# Fitting a nanobody to an ArsR family regulator

The site considered here, on an ArsR family transcriptional regulator from Saprospira, poses a problem of mixed chemistry. Glutamates and histidines share its strands with nonpolar side chains, bordered by loops and helices. A binder must cover this surface while compensating the polar groups for the water they lose.

Target: MPTPVNKSYHFSDQETEIQFQFKDLRKIVLDLRALNHELRQKIVQLLLANGPMTVTQLYVKLRIEQSVASQHLAILRKANIVVAEREGKFIHYHIHQEQLEAVKALLLGLQ

Starting nanobody: EVQLVESGGGLVQAGGSLRLSCVASGIAVSKVPAAWYRQPPGNERDWVATIYRSSINYADSVKGRFTVSRDNAKNTLYLQMNSLEPEDTATYYCWDFRRDIWGQGTLVTVSS

Computed backbone of the complex, before any changes:
């Protein structure tokens, strides 16, 4: 029995808006799924607590293999929850706070 | 050649305020993914805050007391520090973490 989130909605007649809404829904689902993993939540927590970190710093603190950390960072990056900065030998990952808050707000609104 | 130069450090009483500056040269500060770090005497560098585009993150220890801002006209990143406590005593650094460029640091001493 889901509680209605918004009963005062106005449906748009424009076909373009409907099509755009479907593309946005798919992207939102993928972004939510990026946070639906225990290890990725731990990565986000470490970045929120420690600022920008390299993959080495992350996999050492998490006690996991580098390849595992890299795979999960790639998922978070595709969702724009983390941003990779590189111009030297090392990539520093950091939180995209606006995106994280947006995804968290969507998750809370769905519960 | 990209350089970052911090300034504005000094001695301040507990409860006081201080604003640090980080002047960028060789690049527009709007293009710098920047962080503020601090190194207390005899300790490791600790993260303070990160600014990326319009997103700003703060360490829990400084949330509500410190504010990061940018002035593109002066090509400067600021750290406004309010309600200073003795544990805020440190050398403060700005860091371009894409280019891995650090400033020289500016010392802040908070007396009790």
């Amino acid at each position: 029995m889901p509680t209605p989130v918004n009963k005062s909605y106005h449906f748009s007649d424009q076909e373009t808006e409907i099509q755009f809404q479907f593309k946005d829904l798919r992207k939102i689902v993928l972004d939510l799924r990026a946070l639906n993993h225990e290890l990725r939540q731990k990565i986000v927590q470490l970045l929120l607590a420690n600022g920008p970190m390299t993959v080495t710093q992350l996999y050492v603190k998490l006690r996991i293999e580098q390849s595992v950390a890299s795979q999960h960072l790639a998922i978070l990056r595709k969702a724009n929850i983390v941003v990779a900065e590189r111009e030297g030998k090392f990539i520093h990952y950091h939180i995209h706070q606006e995106q994280l808050e947006a995804v968290k707000a969507l998750l809370l609104g769905l519960q | 050649e990209v350089q970052l130069v911090e300034s504005g450090g000094g001695l301040v009483q507990a409860g006081g305020s201080l604003r640090l500056s980080c002047v960028a040269s060789g690049i527009a500060v709007s293009k710098v993914p920047a962080a503020w770090y601090r190194q207390p005497p005899g300790n490791e560098r600790d993260w303070v805050a990160t600014i990326y585009r319009s997103s700003i993150n703060y360490a829990d220890s400084v949330k509500g007391r410190f504010t990061v801002s940018r002035d593109n006209a002066k090509n400067t990143l600021y750290l406004q520090m309010n309600s200073l406590e003795p544990e805020d005593t440190a050398t403060y650094y700005c860091w371009d973490f894409r280019r891995d460029i650090w400033g020289q640091g500016t010392l802040v001493t908070v007396s009790s």

Residues are numbered sequentially along each chain, without an antibody numbering scheme. However plausible, all structures and binding effects described here are computed, not measured. Each round mutates the incumbent, the best design so far.

## Round 1: S55R+R99F

Binder S55, in CDR2, grazes target H96, Q97 and E98, while R99, in CDR3, forms a salt bridge with target E87. Predicted affinity after S55R+R99F is reduced, and the starting design stays. The variant cannot be placed reliably, but phenylalanine's inability to pair with a carboxylate is one plausible cost.

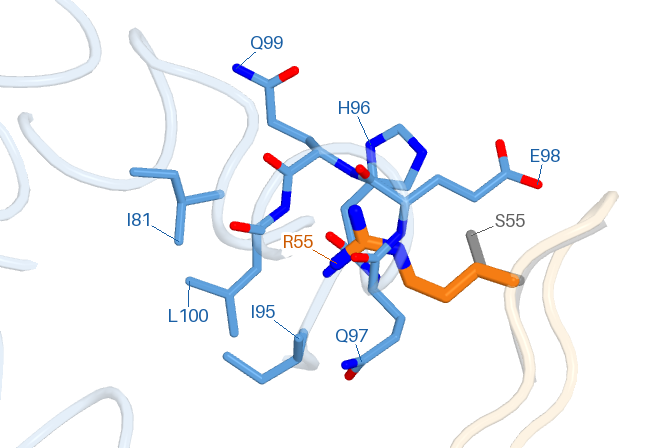
S55R laid onto the earlier pose near target H96, Q97 and E98, with the old side chain gray, the new one orange and target residues blue. Throughout, dashed lines are the polar contacts of just the one model drawn; some don't hold up in repeat predictions, and the text doesn't count them.

## Round 2: P33S+Y52W+S55D

Binder P33, in CDR1, rests on target E85. In CDR2, Y52 covers target V83, E85 and H94, and S55 skims target H96 to E98. Modelled binding after P33S+Y52W+S55D is better than the incumbent's, and all three mutations are kept.

S33 and W52 both hydrogen-bond to target E85, and the larger ring reaches target H96. D55 accepts hydrogen bonds from the backbone of target Q97 and E98. Backbone amides at the start of a helix suit aspartate, which may offset repulsion from the E98 side chain. Elsewhere, binder R98 gains a salt bridge to target E87, while binder S54 and N57 lose hydrogen bonds. No single mutation can claim the gain.

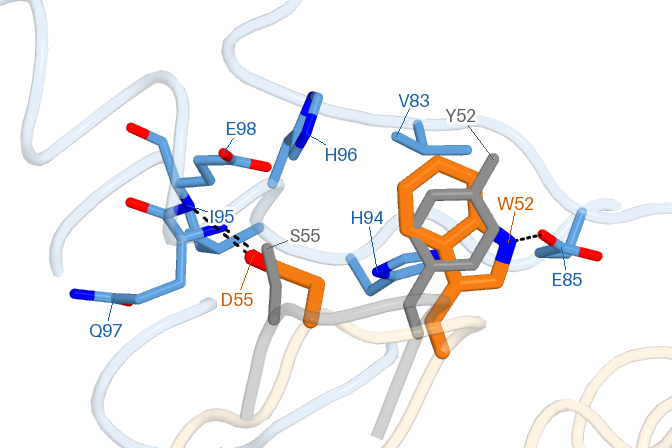
Y52W+S55D beside target V83, E85 and H94 to E98.

## Round 3: D55S+R99G

Binder D55 holds the backbone of target Q97 and E98, and binder R99 pairs with target E87. For binding, D55S+R99G is predicted to be highly detrimental and is discarded. No dependable structure emerges, though removing polar anchors from two loops at once could explain the loss.

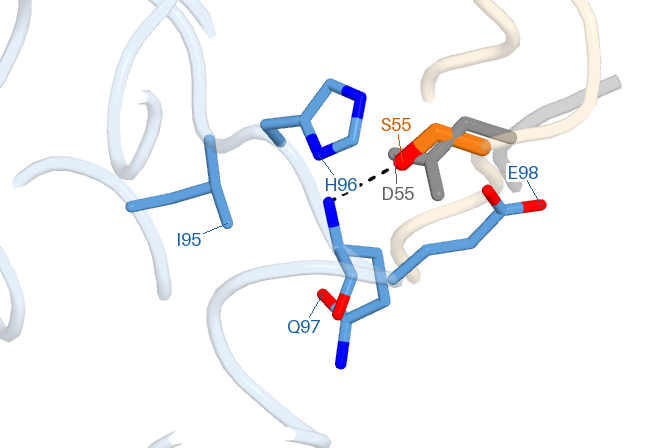
D55S beside target I95 to E98.

## Round 4: A35R+R98S+D100E

Binder A35 touches target P52, binder R98 engages target E87 through backbone and charge, and binder D100 brushes target F90 and H92. Carrying A35R+R98S+D100E, the binder is expected to attach far less firmly, so the incumbent stands. The new contacts are uncertain. Arginine may crowd the target proline, and serine cannot replace the salt bridge.

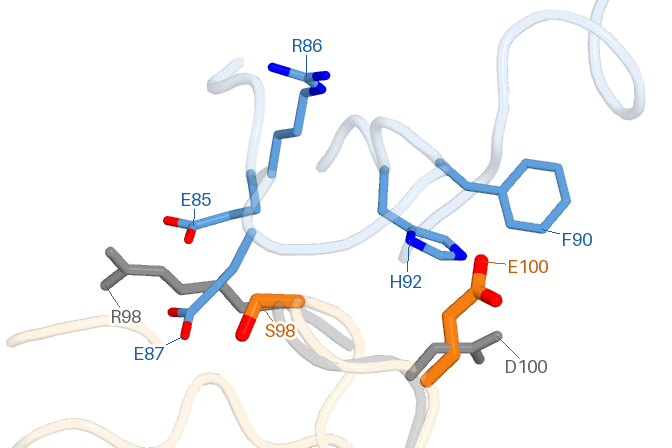
R98S+D100E overlaid on the earlier pose near target E87, F90 and H92.

## Round 5: D55S+I56L

Next to the backbone-bonded D55, binder I56 makes only glancing contact with target Q97. Modelling D55S+I56L suggests much poorer binding, and the pair is dropped. Without a trustworthy pose, the lost carboxylate is a likelier cause than the conservative change beside it.

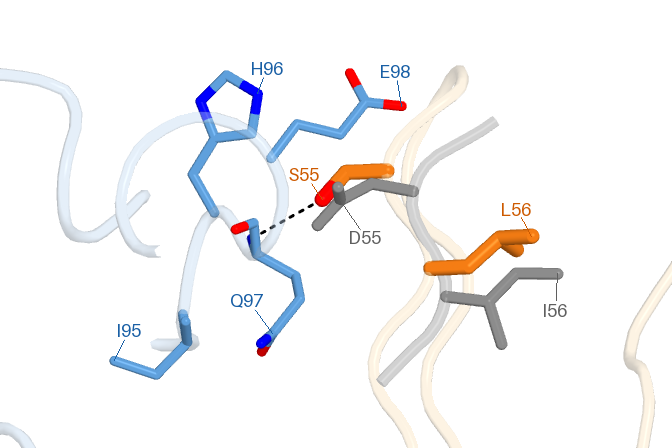
D55S+I56L near target H96, Q97 and E98.

## Round 6: V32L+D55S

Binder V32, in CDR1, has no lasting target contact, whereas D55 lies against target H96 and Q97. Computed affinity after V32L+D55S is reduced, and neither mutation is kept.

L32 remains out of contact. S55 hydrogen-bonds to the backbone of target Q97 but not E98, suggesting that a hydroxyl only partly replaces the carboxylate.

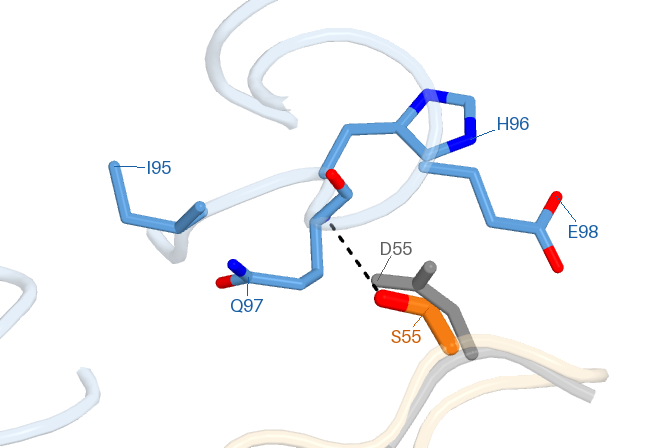
D55S with target I95, H96, Q97 and E98.

## Round 7: W95T+R98K

In CDR3, binder W95 leans on target P52 and H92, and R98 makes a salt bridge and a backbone hydrogen bond with target E87. Predicted binding after W95T+R98K surpasses that of the incumbent, which this variant replaces.

T95 has no persistent contact, while K98 lies along target E85, R86 and E87. Binder N57 gains contact with target I95, but binder Y37 and W52 lose hydrogen bonds. Lysine may fit the acidic stretch well, yet the contacts do not readily explain the gain.

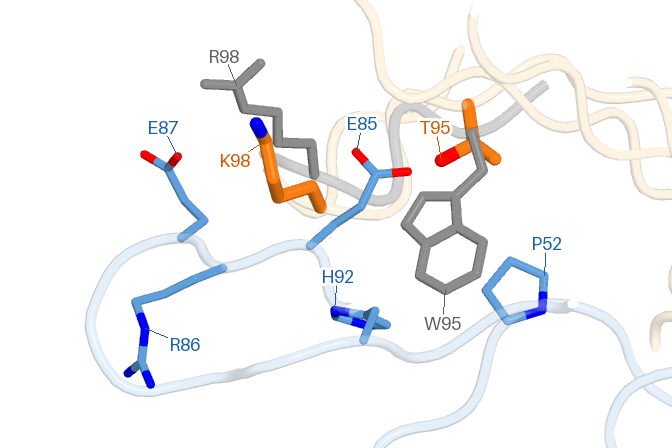
W95T+R98K among target P52, E85 to E87 and H92.

## Round 8: N57G+A59V

In CDR2, binder N57 touches target I95 and Q97 and, in this incumbent, hydrogen-bonds to the I95 backbone. Binder A59 has no regular partner. For binding, N57G+A59V is computed to be beneficial, and both mutations carry forward.

G57 only skims target Q97, and V59 just reaches target L48 and A49. Such light contacts explain little, although glycine may let the loop settle with less strain.

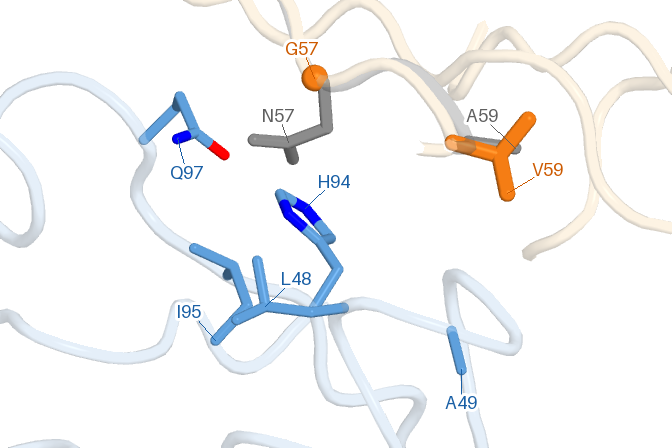
N57G+A59V near target L48, A49, I95 and Q97.

## Round 9: I56Y+F97T

Binder I56 grazes target Q97, while binder F97, in CDR3, nestles among target P52, E85, H92 and H94. With I56Y+F97T, the binder is predicted to hold far less firmly, and the incumbent remains. The pose is unresolved, but threonine is probably too small to fill the ring's place.

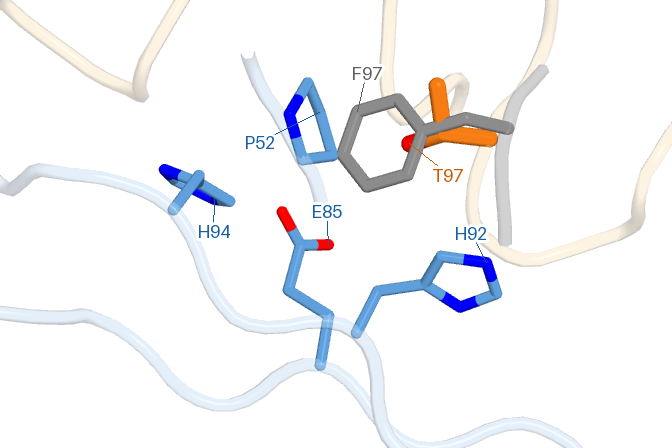
F97T superimposed on the earlier pose among target P52, E85, H92 and H94.

## Round 10: D55G+V59M

Binder D55 bonds to the backbone of target Q97 and E98, and binder V59 brushes target L48 and A49. Modelling D55G+V59M points to much poorer binding, so both are set aside. No reliable geometry results. Glycine has no side chain to accept those bonds, and methionine's share is unknown.

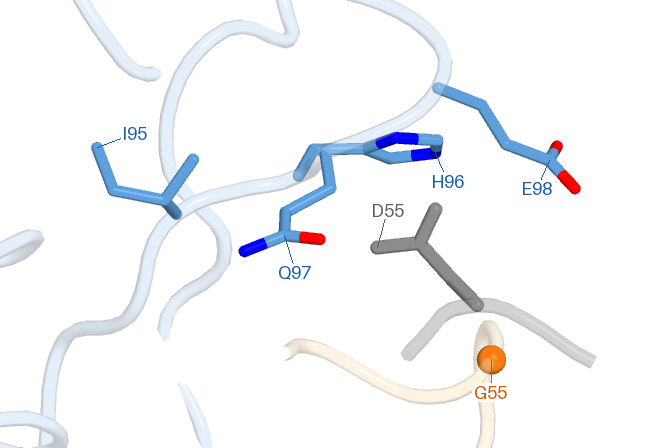
D55G beside target I95 to E98.

## Round 11: G57K+F97I

Binder G57 sits lightly by target Q97, and binder F97 spans target P52, E85, H92 and H94. Predicted affinity after G57K+F97I is sharply reduced, leaving the incumbent in place. The contacts cannot be assigned, but branched isoleucine may be a poor substitute for a flat ring, and lysine may crowd CDR2.

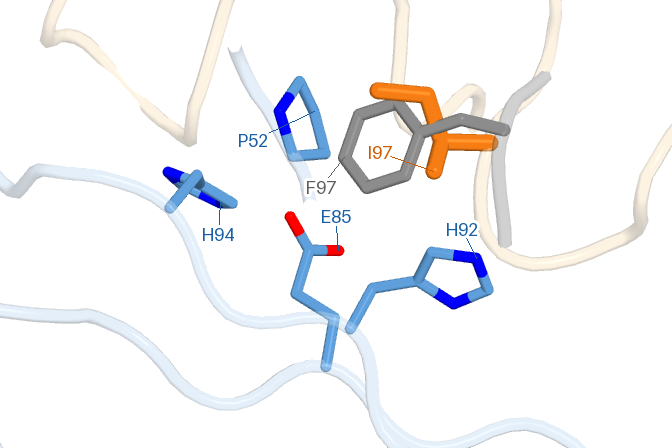
F97I laid onto the earlier pose near target P52, H92 and H94.

## Round 12: T50L+F97Q

Binder T50, in CDR2, scarcely reaches target P52 and H94, both of which binder F97 covers. Computed binding after T50L+F97Q is far worse than the incumbent's, and the variant is dropped. Its placement is uncertain. Loss of the phenyl ring, shared with the two preceding rounds, is the likeliest cause.

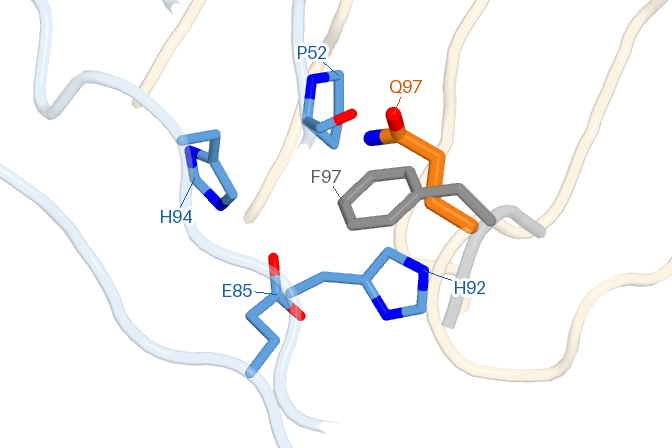
F97Q overlaid on the earlier pose among target P52, E85, H92 and H94.

## Round 13: W52Y+D55S

Binder W52 lies across target V83, H94 and H96, and D55 grips the adjoining target backbone. For binding, the reversion W52Y+D55S is predicted to be strongly detrimental and is not kept.

Y52 retains only target H94, and S55 merely brushes target I95 and H96. Binder Y58 gains a backbone hydrogen bond to target Q97, apparently too little to compensate.

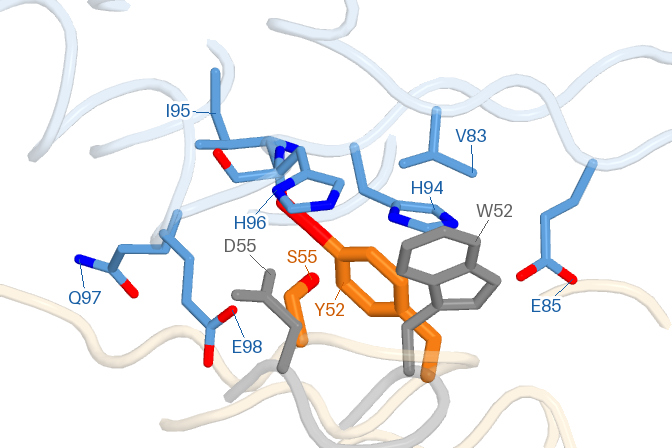
W52Y+D55S beside target V83, E85 and H94 to E98.

## Round 14: V32L+W52Y+K98R

Binder V32 makes no stable contact, W52 covers target V83, H94 and H96, and K98 follows target E85 to E87. Carrying V32L+W52Y+K98R, the binder is expected to attach much less firmly, so the incumbent holds.

The pose shifts, with Y52 against target E85, R98 salt-bridged to target E87 and L32 still unengaged. Losing the indole's broad coverage may outweigh the restored ion pair.

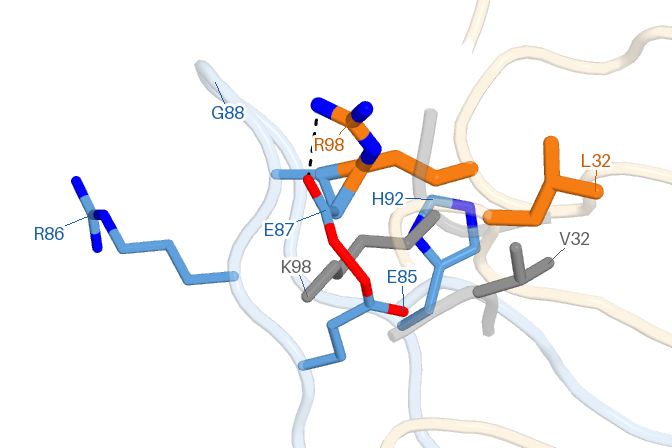
V32L+K98R with target E85 to G88 and H92.

## Round 15: T50I+G57A+V59I

These binder residues all make faint contacts: T50 with target P52 and H94, G57 with target Q97, and V59 with target L48 and A49. Modelling T50I+G57A+V59I suggests far poorer binding, and none is retained. No clear pose is available, but three enlargements together may overcrowd CDR2.

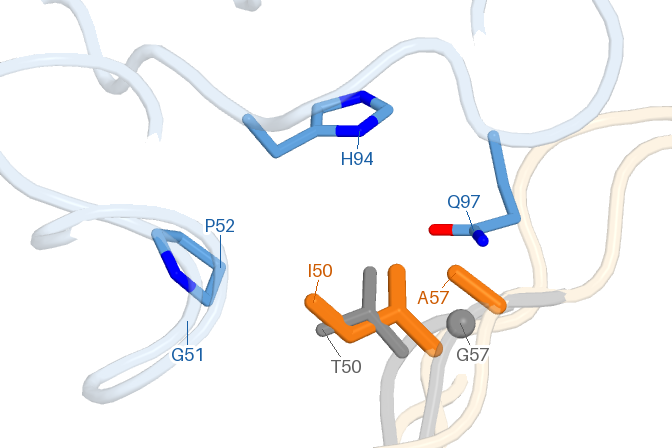
T50I+G57A near target G51, P52, H94 and Q97.

## Round 16: T50L+I56L

Binder T50 only grazes target P52 and H94, as binder I56 does target Q97. Predicted affinity after T50L+I56L is improved, making this the incumbent.

L50 now sits snugly against target P52 and H94, while L56 remains peripheral. Better nonpolar filling by L50 is the likely reason, though it is not isolated. Both mutations appeared earlier in losing pairs, which points to their partners, F97Q and D55S, as the liabilities there.

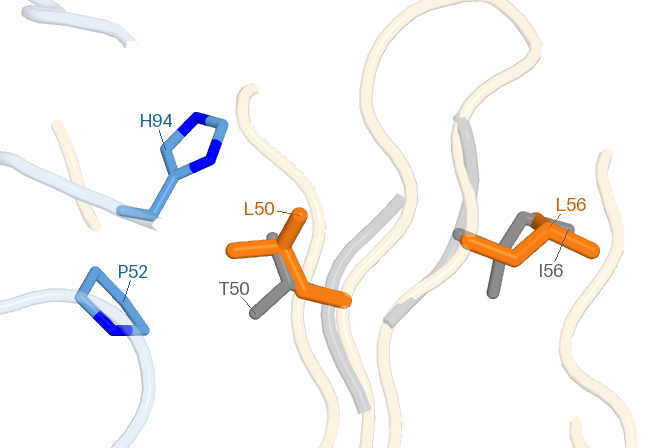
T50L+I56L with target P52 and H94.

## Round 17: L50Y+G57V

Binder L50 presses on target P52 and H94, and binder G57 skirts target Q97. For binding, L50Y+G57V is computed to be severely detrimental and is rejected.

Y50 keeps both contacts and adds hydrogen bonds to target H94 and the I95 backbone, while V57 meets target Q97. However, binder W47 loses target P52, and binder F97 loses target E85. The added bulk may gain its contacts by displacing well-seated neighbours.

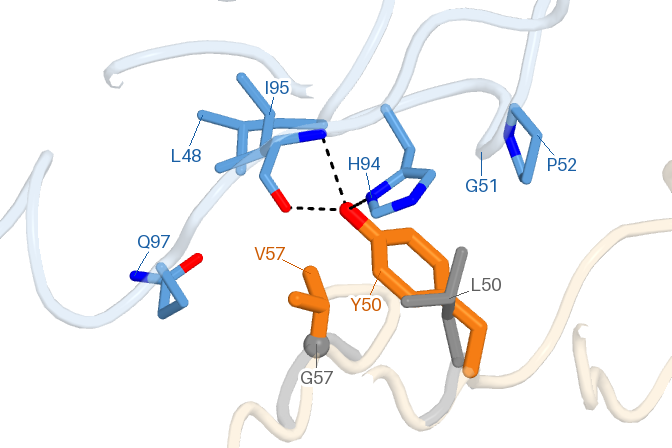
L50Y+G57V among target P52, H94, I95 and Q97.

## Round 18: D55Y+Y58V

Binder D55 engages the backbone of target Q97 and E98, and binder Y58 lightly touches target L48. With D55Y+Y58V, the binder is predicted to attach far less firmly, and the incumbent stays. The arrangement is undetermined, but a bulky phenol is unlikely to reproduce aspartate's compact hydrogen bonding.

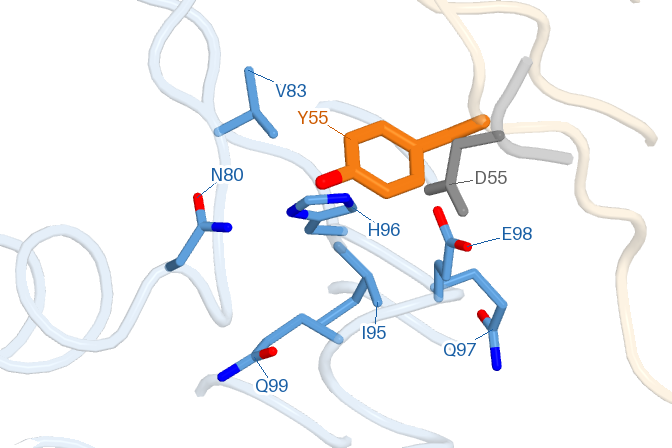
D55Y superimposed on the earlier pose near target H96, Q97 and E98.

## The resulting design

The best design is that of round 16, carrying P33S+T50L+Y52W+S55D+I56L+N57G+A59V+W95T+R98K. Its predicted binding is far better than the starting nanobody's, and its interface is modelled with confidence.

Final nanobody: EVQLVESGGGLVQAGGSLRLSCVASGIAVSKVSAAWYRQPPGNERDWVALIWRSDLGYVDSVKGRFTVSRDNAKNTLYLQMNSLEPEDTATYYCTDFKRDIWGQGTLVTVSS

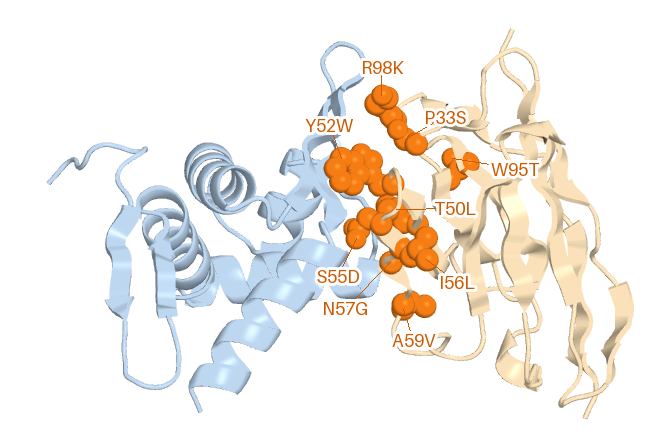
The whole final complex, with the target pale blue, the binder pale orange and side chains that differ from the start as orange spheres.

## What this target wants

The predictions favor a closely fitted nonpolar centre around target P52 and H94. The binder supplies phenylalanine at 97, leucine at 50 and tryptophan at 52, while framework W47 covers target A49 to P52.

Around that centre, they favor polar partners: aspartate at binder 55 for the backbone of target Q97 and E98, serine at binder 33 for target E85, and the binder's basic K98 and R99 beside target E85 to E87. Glycine appears to suit binder 57, and binder 95 need not be aromatic.

Because mutations always came in groups, these preferences remain inferences. The predictions argue against replacing binder D55 or F97, returning W52 to tyrosine, removing the positive charges from CDR3, or enlarging G57 together with other CDR2 residues, even when the extra bulk brings new hydrogen bonds.